# A nanobody against 6-carboxy-5,6,7,8-tetrahydropterin synthase

A histidine on a loop stands out at this site on bacterial 6-carboxy-5,6,7,8-tetrahydropterin synthase, with strands on one side and an acidic helix on the other. All structures here are models, and every effect on binding comes from a computed interface score rather than an experiment.

Target: MFEIKVTEQFCASHQLRGHDGRCENLHGHNWQVDVAAESRELDKIGVVVDFEEVKRTLHDILEEFDHRNLNDCPPFDNGKNPTAELLAEHIYASLEKAFGAGRFRFTSVTVWETKDACATYRP

Starting nanobody: QVQLVESGGGLVQAGGSLRLSCAASGFTDSILSTAWYRQAPGKEREWVAAIRTSDGYTRYADSVKGRFTISRDNAKNTVYLQMNSLKPEDTAVYYCNVFKQVDDWYLDVYWGQGTQVTVSA

Co-folded model of the target and the binder:
């Protein structure tokens, strides 16, 4: 079994709503996103998947959020809180949609809000 | 701190053009990106366009693609929004928004006071 990991960053603000409907203050972060993929078989040149292909696709997904308030971006533009957990799940789903089924699979997406706190989504 | 001043708004007929400016002053050397938002009466504020400071990469909302152009004059710390082929639906208060890096993980968000754009039929 072989695993690869790629990392991308973007900047965005977000605001979370509590149970009573009160909003926290708008916060801005430099977000880090780590993506893992694995395969038992390598391709003819000996890779799980091209690093640049994954990084480019991840970059394109994150550009929808970059320099925006996440609360204004689908799927968070309807009251769904843009938490690191839900962002990780969304990015995972977007990667699966972009690559489809094949020889390799994505195994996790990890979203870092700060240097010491992250959330990971695994299907 | 960063101070933002928008200018260039006004009244224009449909099909006309305006150029908005967002002048930044203060501690501007860590600005990551600048964006334009707009808010029409009775509507939510919406994102219009953004430019990344490091490489000049631009993004646009679908509703303005091909009509609006965002650009930056590094020497003046000023971001422009060139608005062509204006429609009555573009009538709004336009706000400048800046993301400024605080440290490796946090940024401050700054807003201007807005400039009115009115497009008559």
């Amino acid at each position: 079994m072989f695993e690869i990991k790629v990392t991308e960053q973007f900047c965005a603000s977000h605001q979370l709503r509590g149970h009573d409907g009160r909003c926290e203050n708008l916060h801005g972060h430099n977000w880090q996103v780590d993506v893992a993929a694995e395969s038992r078989e390598l391709d003819k040149i000996g890779v799980v998947v091209d690093f640049e292909e994954v990084k480019r696709t991840l970059h394109d997904i994150l550009e929808e959020f970059d320099h925006r308030n996440l609360n204004d971006c689908p799927p968070f533009d309807n009251g769904k809180n843009p938490t690191a957990e839900l962002l990780a799940e969304h990015i995972y789903a977007s990667l699966e949609k972009a690559f489809g089924a094949g020889r390799f699979r994505f195994t996790s997406v990890t979203v870092w809000e700060t240097k010491d706190a992250c959330a990971t989504y695994r299907p | 701190q960063v101070q933002l001043v928008e200018s260039g708004g006004g009244l224009v007929q449909a099909g006309g053009s305006l150029r908005l400016s967002c002048a930044a002053s203060g501690f501007t050397d860590s600005i990551l990106s600048t964006a334009w938002y707009r808010q029409a009466p009775g509507k939510e504020r919406e994102w219009v366009a953004a430019i990344r400071t490091s490489d000049g990469y631009t993004r646009y909302a679908d509703s303005v693609k091909g009509r609006f152009t965002i650009s930056r004059d590094n020497a003046k710390n000023t971001v422009y929004l060139q608005m062509n082929s204006l429609k009555p639906e573009d009538t709004a208060v336009y706000y400048c928004n800046v993301f400024k890096q605080v440290d490796d993980w946090y940024l401050d968000v700054y807003w201007g006071q807005g400039t009115q754009v009115t497009v008559s039929a």

Numbering runs sequentially along each chain, not by an antibody scheme. Initially, binder Ser33, Ala35, Ala50 and Phe99 surround that histidine, target His67. Each mutant is compared with the baseline, the best design so far.

## The strands and the helix

Q: What happens with binder edits Phe99 to Asn and Leu107 to Thr, both in CDR3?

A: The mutant underperforms in silico. In the baseline, Phe99 lies against target Cys11, Ala12, Ser13, His67 and Arg68, while Leu107 covers Gly28 and His29. Smaller, polar replacements may cover less, but the mutant has no reliable pose to inspect.

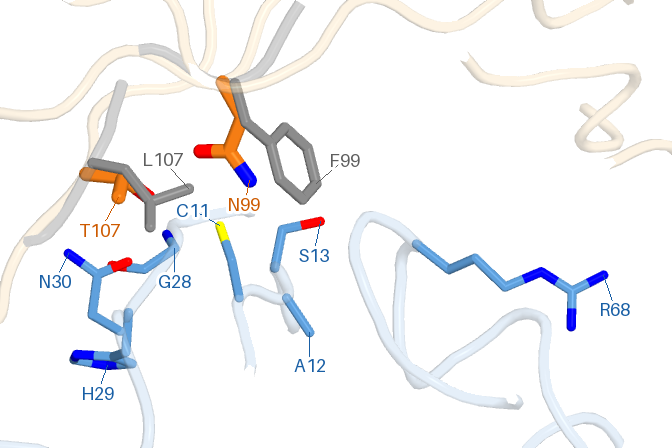
Phe99 to Asn and Leu107 to Thr near target Cys11, Ser13 and Gly28, with old side chains gray, new ones orange and the target blue. In every panel, a dashed line is a polar contact in that particular model; the text goes by what most predictions agree on, which may be fewer bonds.

Q: How about Tyr57 to Phe in CDR2, with Leu107 to Asn?

A: This is a poorer predicted binder. Without its hydroxyl, residue 57 loses its hydrogen bond to target Glu63. Asn107 keeps the backbone pairing with target Gly28 and bonds to His29 and Asn30, but stops packing against His29. New hydrogen bonds need not mean a net gain.

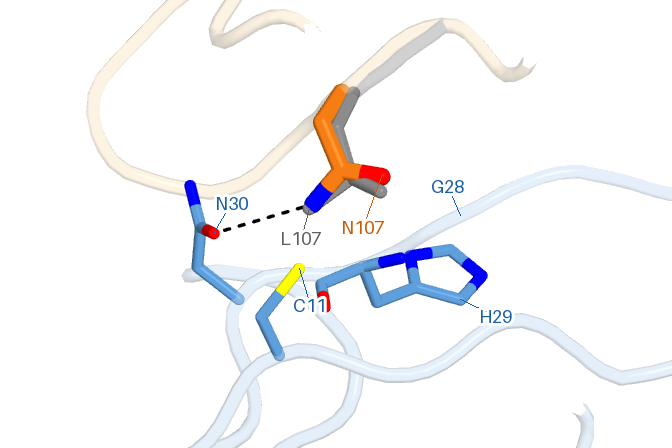
Leu107 to Asn beside target Gly28, His29 and Asn30.

Q: And Arg59 to Lys in CDR2, with Leu107 to Phe?

A: The score is about level. Lys59 bonds to the backbone of target Asp66 as well as Glu63, but gives up arginine's packing. Phe107 keeps leucine's contacts and reaches target Cys11, Ala12 and Ser13, while binder Phe99 leaves Ala12. The starting design remains the baseline.

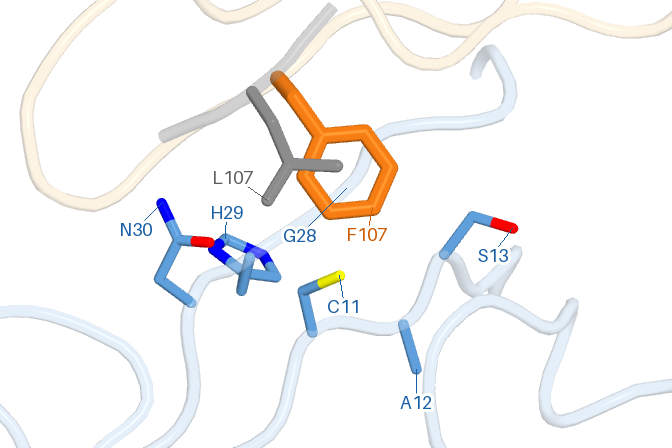
Leu107 to Phe among target Cys11, Ala12, Ser13, Gly28 and His29.

Q: What do Trp105 to Asn and Val109 to Arg do in CDR3?

A: Together they are predicted to boost binding, and both enter the baseline. Tryptophan's broad contact, including target Trp112 through Lys115, shrinks to Thr114, and the backbone bond shifts from target Asn30 to His29. Where valine touched target Leu26, the longer Arg109 hydrogen-bonds to Ser13 and the Arg68 backbone. These bonds may outweigh the lost packing, though neither edit is tested alone. Binder Tyr57 also leaves target Glu63.

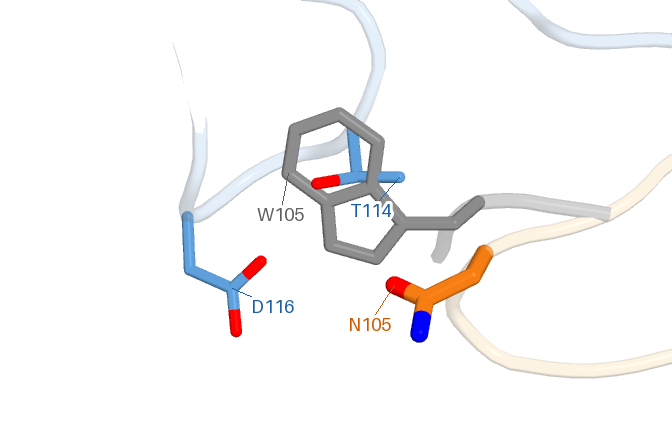
Trp105 to Asn near target Thr114 and Asp116, with the old binder superimposed on the new pose.

## The His67 loop and its surroundings

Q: What follows from Phe99 to Leu alone?

A: The mutant is far inferior by the score and yields no dependable pose. Leucine remains hydrophobic, so the flat ring's fit between target Cys11 to Ser13 and His67 probably matters.

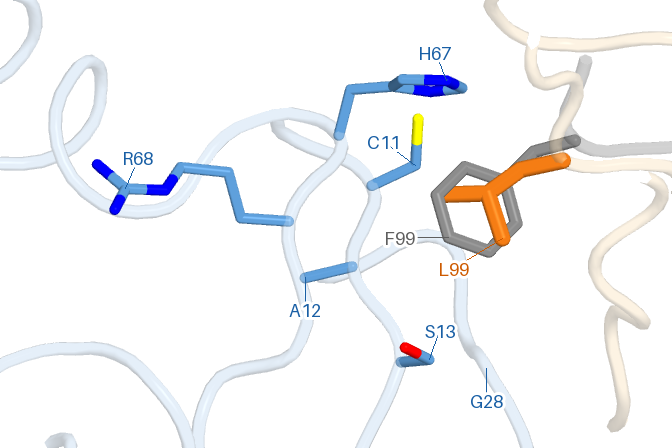
Phe99 to Leu amid target Cys11, Ala12, Ser13 and His67.

Q: How do Leu32 to Ile in CDR1 and Val98 to Thr in CDR3 fare?

A: They underperform in silico. Leu32 touches target Cys11 and Asn30, whereas isoleucine, branching nearer the backbone, keeps only Asn30. Residue 98 merely grazes target His67 either way. Binder Ser33 also loses Cys11, and Arg109 loses its bond to target Arg68, so the cost may be spread out.

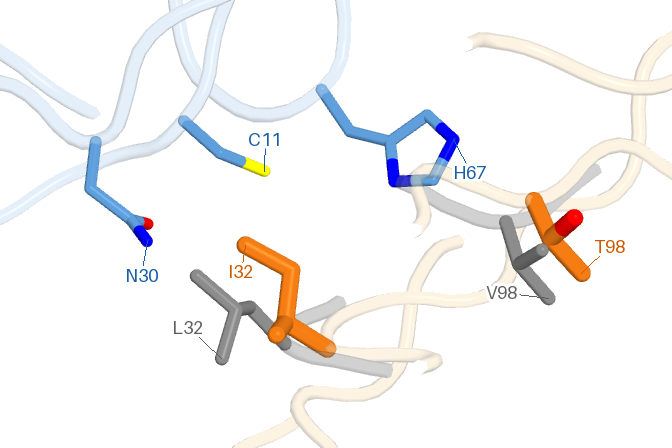
Leu32 to Ile and Val98 to Thr by target Cys11, Asn30 and His67.

Q: What about Arg59 to Lys by itself?

A: It is predicted to diminish binding sharply. In this baseline, binder Arg59 forms a salt bridge with target Asp66, bonds to the backbone of target His59, and rests against Leu62 and Glu63. Lysine may not span this particular arrangement, but no trustworthy pose emerges.

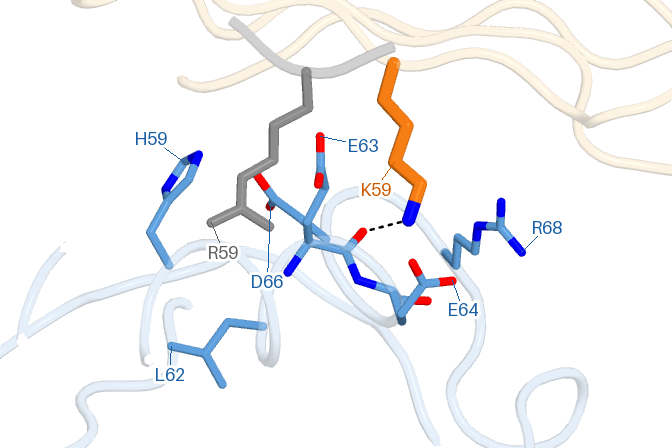
Arg59 to Lys near target His59, Leu62, Glu63 and Asp66.

Q: What comes of Leu32 to Met and Ala35 to Gln in CDR1?

A: The result is a much poorer predicted binder, with no settled pose. Ala35 sits against target His67, where glutamine may be too large, though replacing Leu32 beside target Cys11 could also contribute.

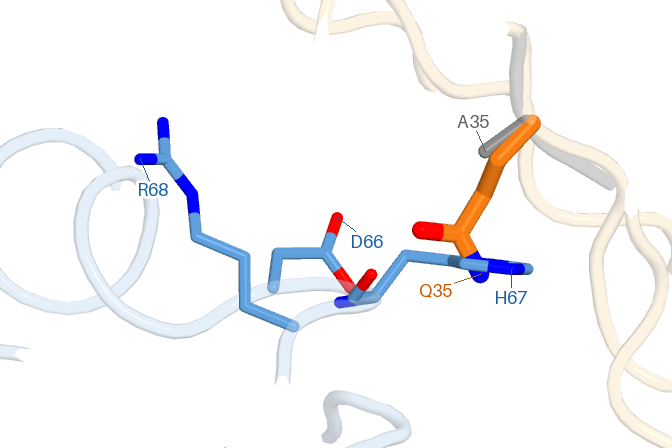
Ala35 to Gln near target Asp66, His67 and Arg68, with the mutant overlaid on the earlier pose.

Q: And Ser33 to Tyr with Thr34 to Arg, also in CDR1?

A: This mutant underperforms badly in silico and cannot be placed with confidence. Ser33 touches target Cys11 and hydrogen-bonds to His67, which Thr34 only brushes. Crowding by the larger side chains is plausible.

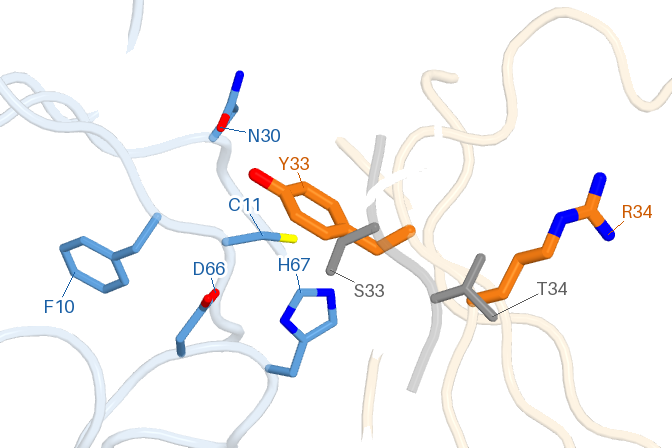
Ser33 to Tyr and Thr34 to Arg near target Cys11 and His67.

Q: Where does Ser33 to Thr leave us?

A: It is far inferior by the score. Threonine keeps serine's contacts with target Cys11 and His67, while binder Arg109 loses its bond to the target Arg68 backbone. The added methyl may disturb a tight fit, but the contacts hardly explain so large a drop.

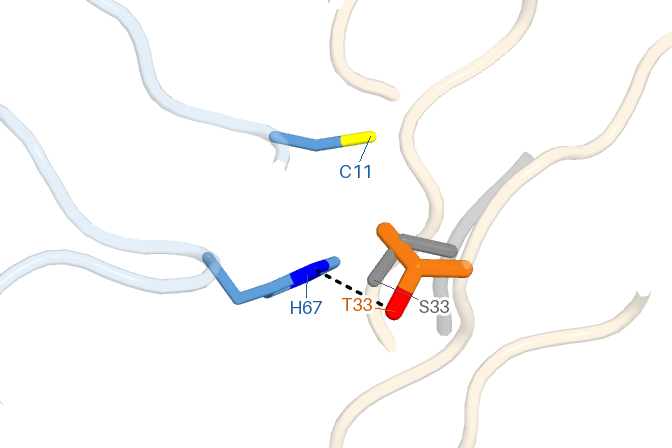
Ser33 to Thr beside target Cys11 and His67.

Q: What of Arg52 to Thr in CDR2, with Asn97 to Leu in CDR3?

A: Predicted binding falls steeply, and the pose is uncertain. Threonine cannot reproduce Arg52's salt bridge to target Glu8 and is probably too short for its bond to the Gln9 backbone. Leucine's side chain cannot replace Asn97's hydrogen bond to target His67. Either edit could be responsible.

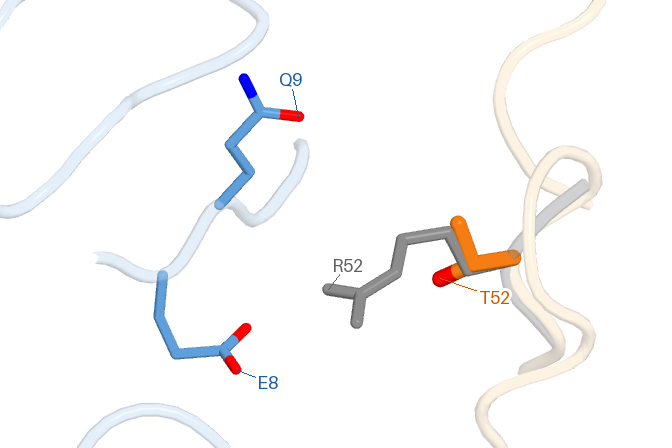
Arg52 to Thr near target Glu8 and Gln9, with the mutant overlaid on the earlier pose.

Q: How does Ser33 to Arg perform alongside Arg109 to Lys?

A: It is a much poorer predicted binder, lacking a reliable pose. Arginine may crowd target His67, and lysine may fail to bridge target Ser13 and Arg68 as the forked guanidinium does.

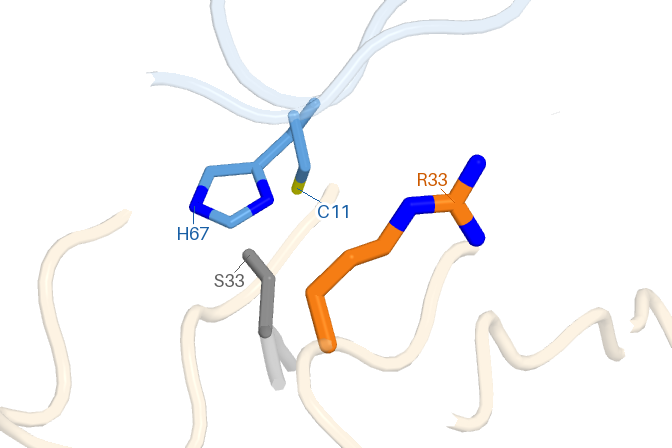
Ser33 to Arg beside target Cys11 and His67.

## CDR2 and the acidic residues

Q: What does Tyr57 to Lys do?

A: Predicted binding is essentially unchanged, so the baseline stays. Lysine keeps tyrosine's contact with target His59 and adds a salt bridge to Glu8. Losses elsewhere, including binder Ser33's packing against target His67, may offset this.

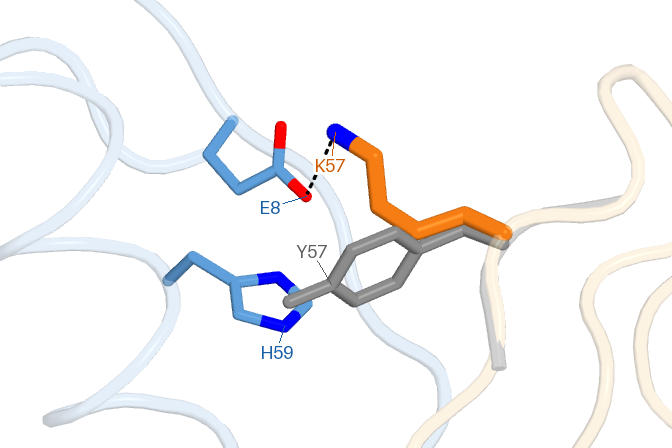
Tyr57 to Lys with target Glu8 and His59.

Q: What happens with Arg52 to Ile and, in CDR3, Asp108 to Tyr?

A: The pair outperforms in silico and is carried forward. Residue 52 trades its polar links to target Glu8 and Gln9 for packing against His67, so that salt bridge appears dispensable. Tyr108 meets target His27, where aspartate had no lasting contact, and binder Gln101 gains a bond to target Asn30. Covering the histidine rings may help, but the credit cannot be divided.

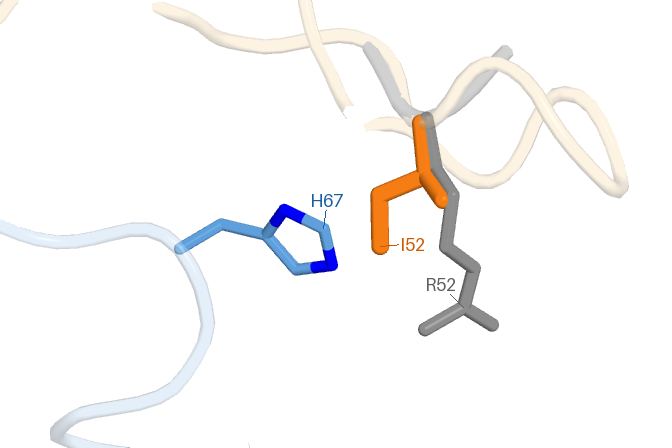
Arg52 to Ile by target His67, with the old binder superimposed on the new pose.

Q: And Arg59 to Lys on this baseline?

A: It is superior by the score and is kept. Arg59 here bonds to the backbones of target Glu63 and Asp66. Lysine preserves those bonds and adds a salt bridge to Glu63. This edit was very costly when arginine held a different set of contacts, so its value seems to depend on the surrounding pose.

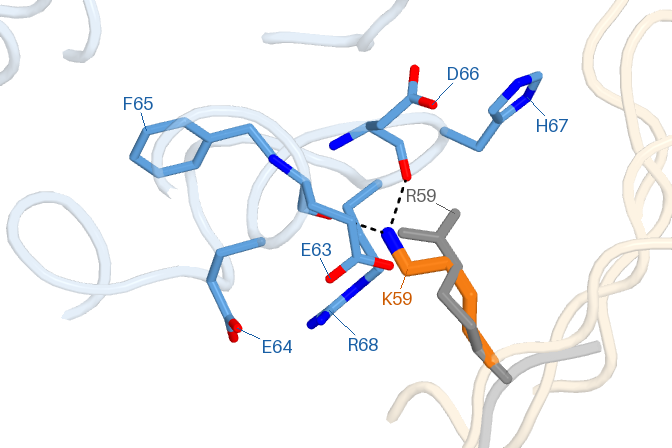
Arg59 to Lys beside target Glu63 and Asp66.

## The whole interface

The best design carries Arg52 to Ile, Arg59 to Lys, Trp105 to Asn, Asp108 to Tyr and Val109 to Arg. It is a far better predicted binder than the start, with a confidently modelled interface.

Final nanobody: QVQLVESGGGLVQAGGSLRLSCAASGFTDSILSTAWYRQAPGKEREWVAAIITSDGYTKYADSVKGRFTISRDNAKNTVYLQMNSLKPEDTAVYYCNVFKQVDDNYLYRYWGQGTQVTVSA

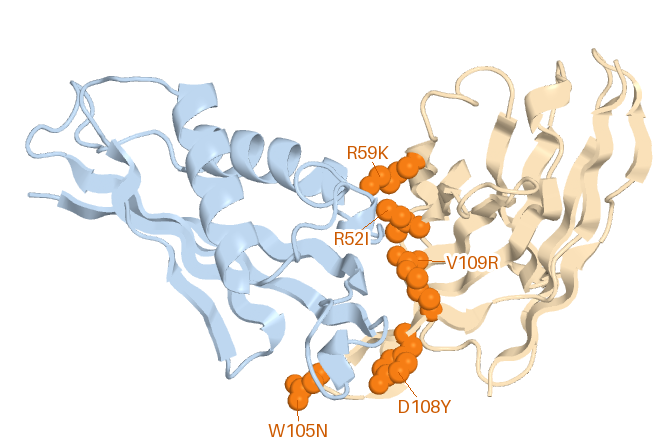
The final complex, with the target pale blue, the binder pale orange and the changed side chains as orange spheres.

Q: What does this target want from a binder?

A: The predictions favor enclosing target His67 with a small hydrogen-bonding serine at binder position 33, an aromatic ring at 99 and, in the best design, isoleucine at 52. Along the strands, they favor Leu32 against target Cys11 and a large hydrophobic residue at 107, whose backbone pairs with target Gly28. Binder Arg109 links target Ser13 to the His67 loop backbone, while a positive side chain at 59 engages target Glu63 and Asp66, with the pose apparently deciding between lysine and arginine. Asn105 and Tyr108 are supported only as members of pairs.

The predictions argue against enlarging Ser33, removing the Phe99 ring and, less certainly, adding bulk at 35 or putting small polar residues at 107. Even conservative edits can carry large predicted costs at this site.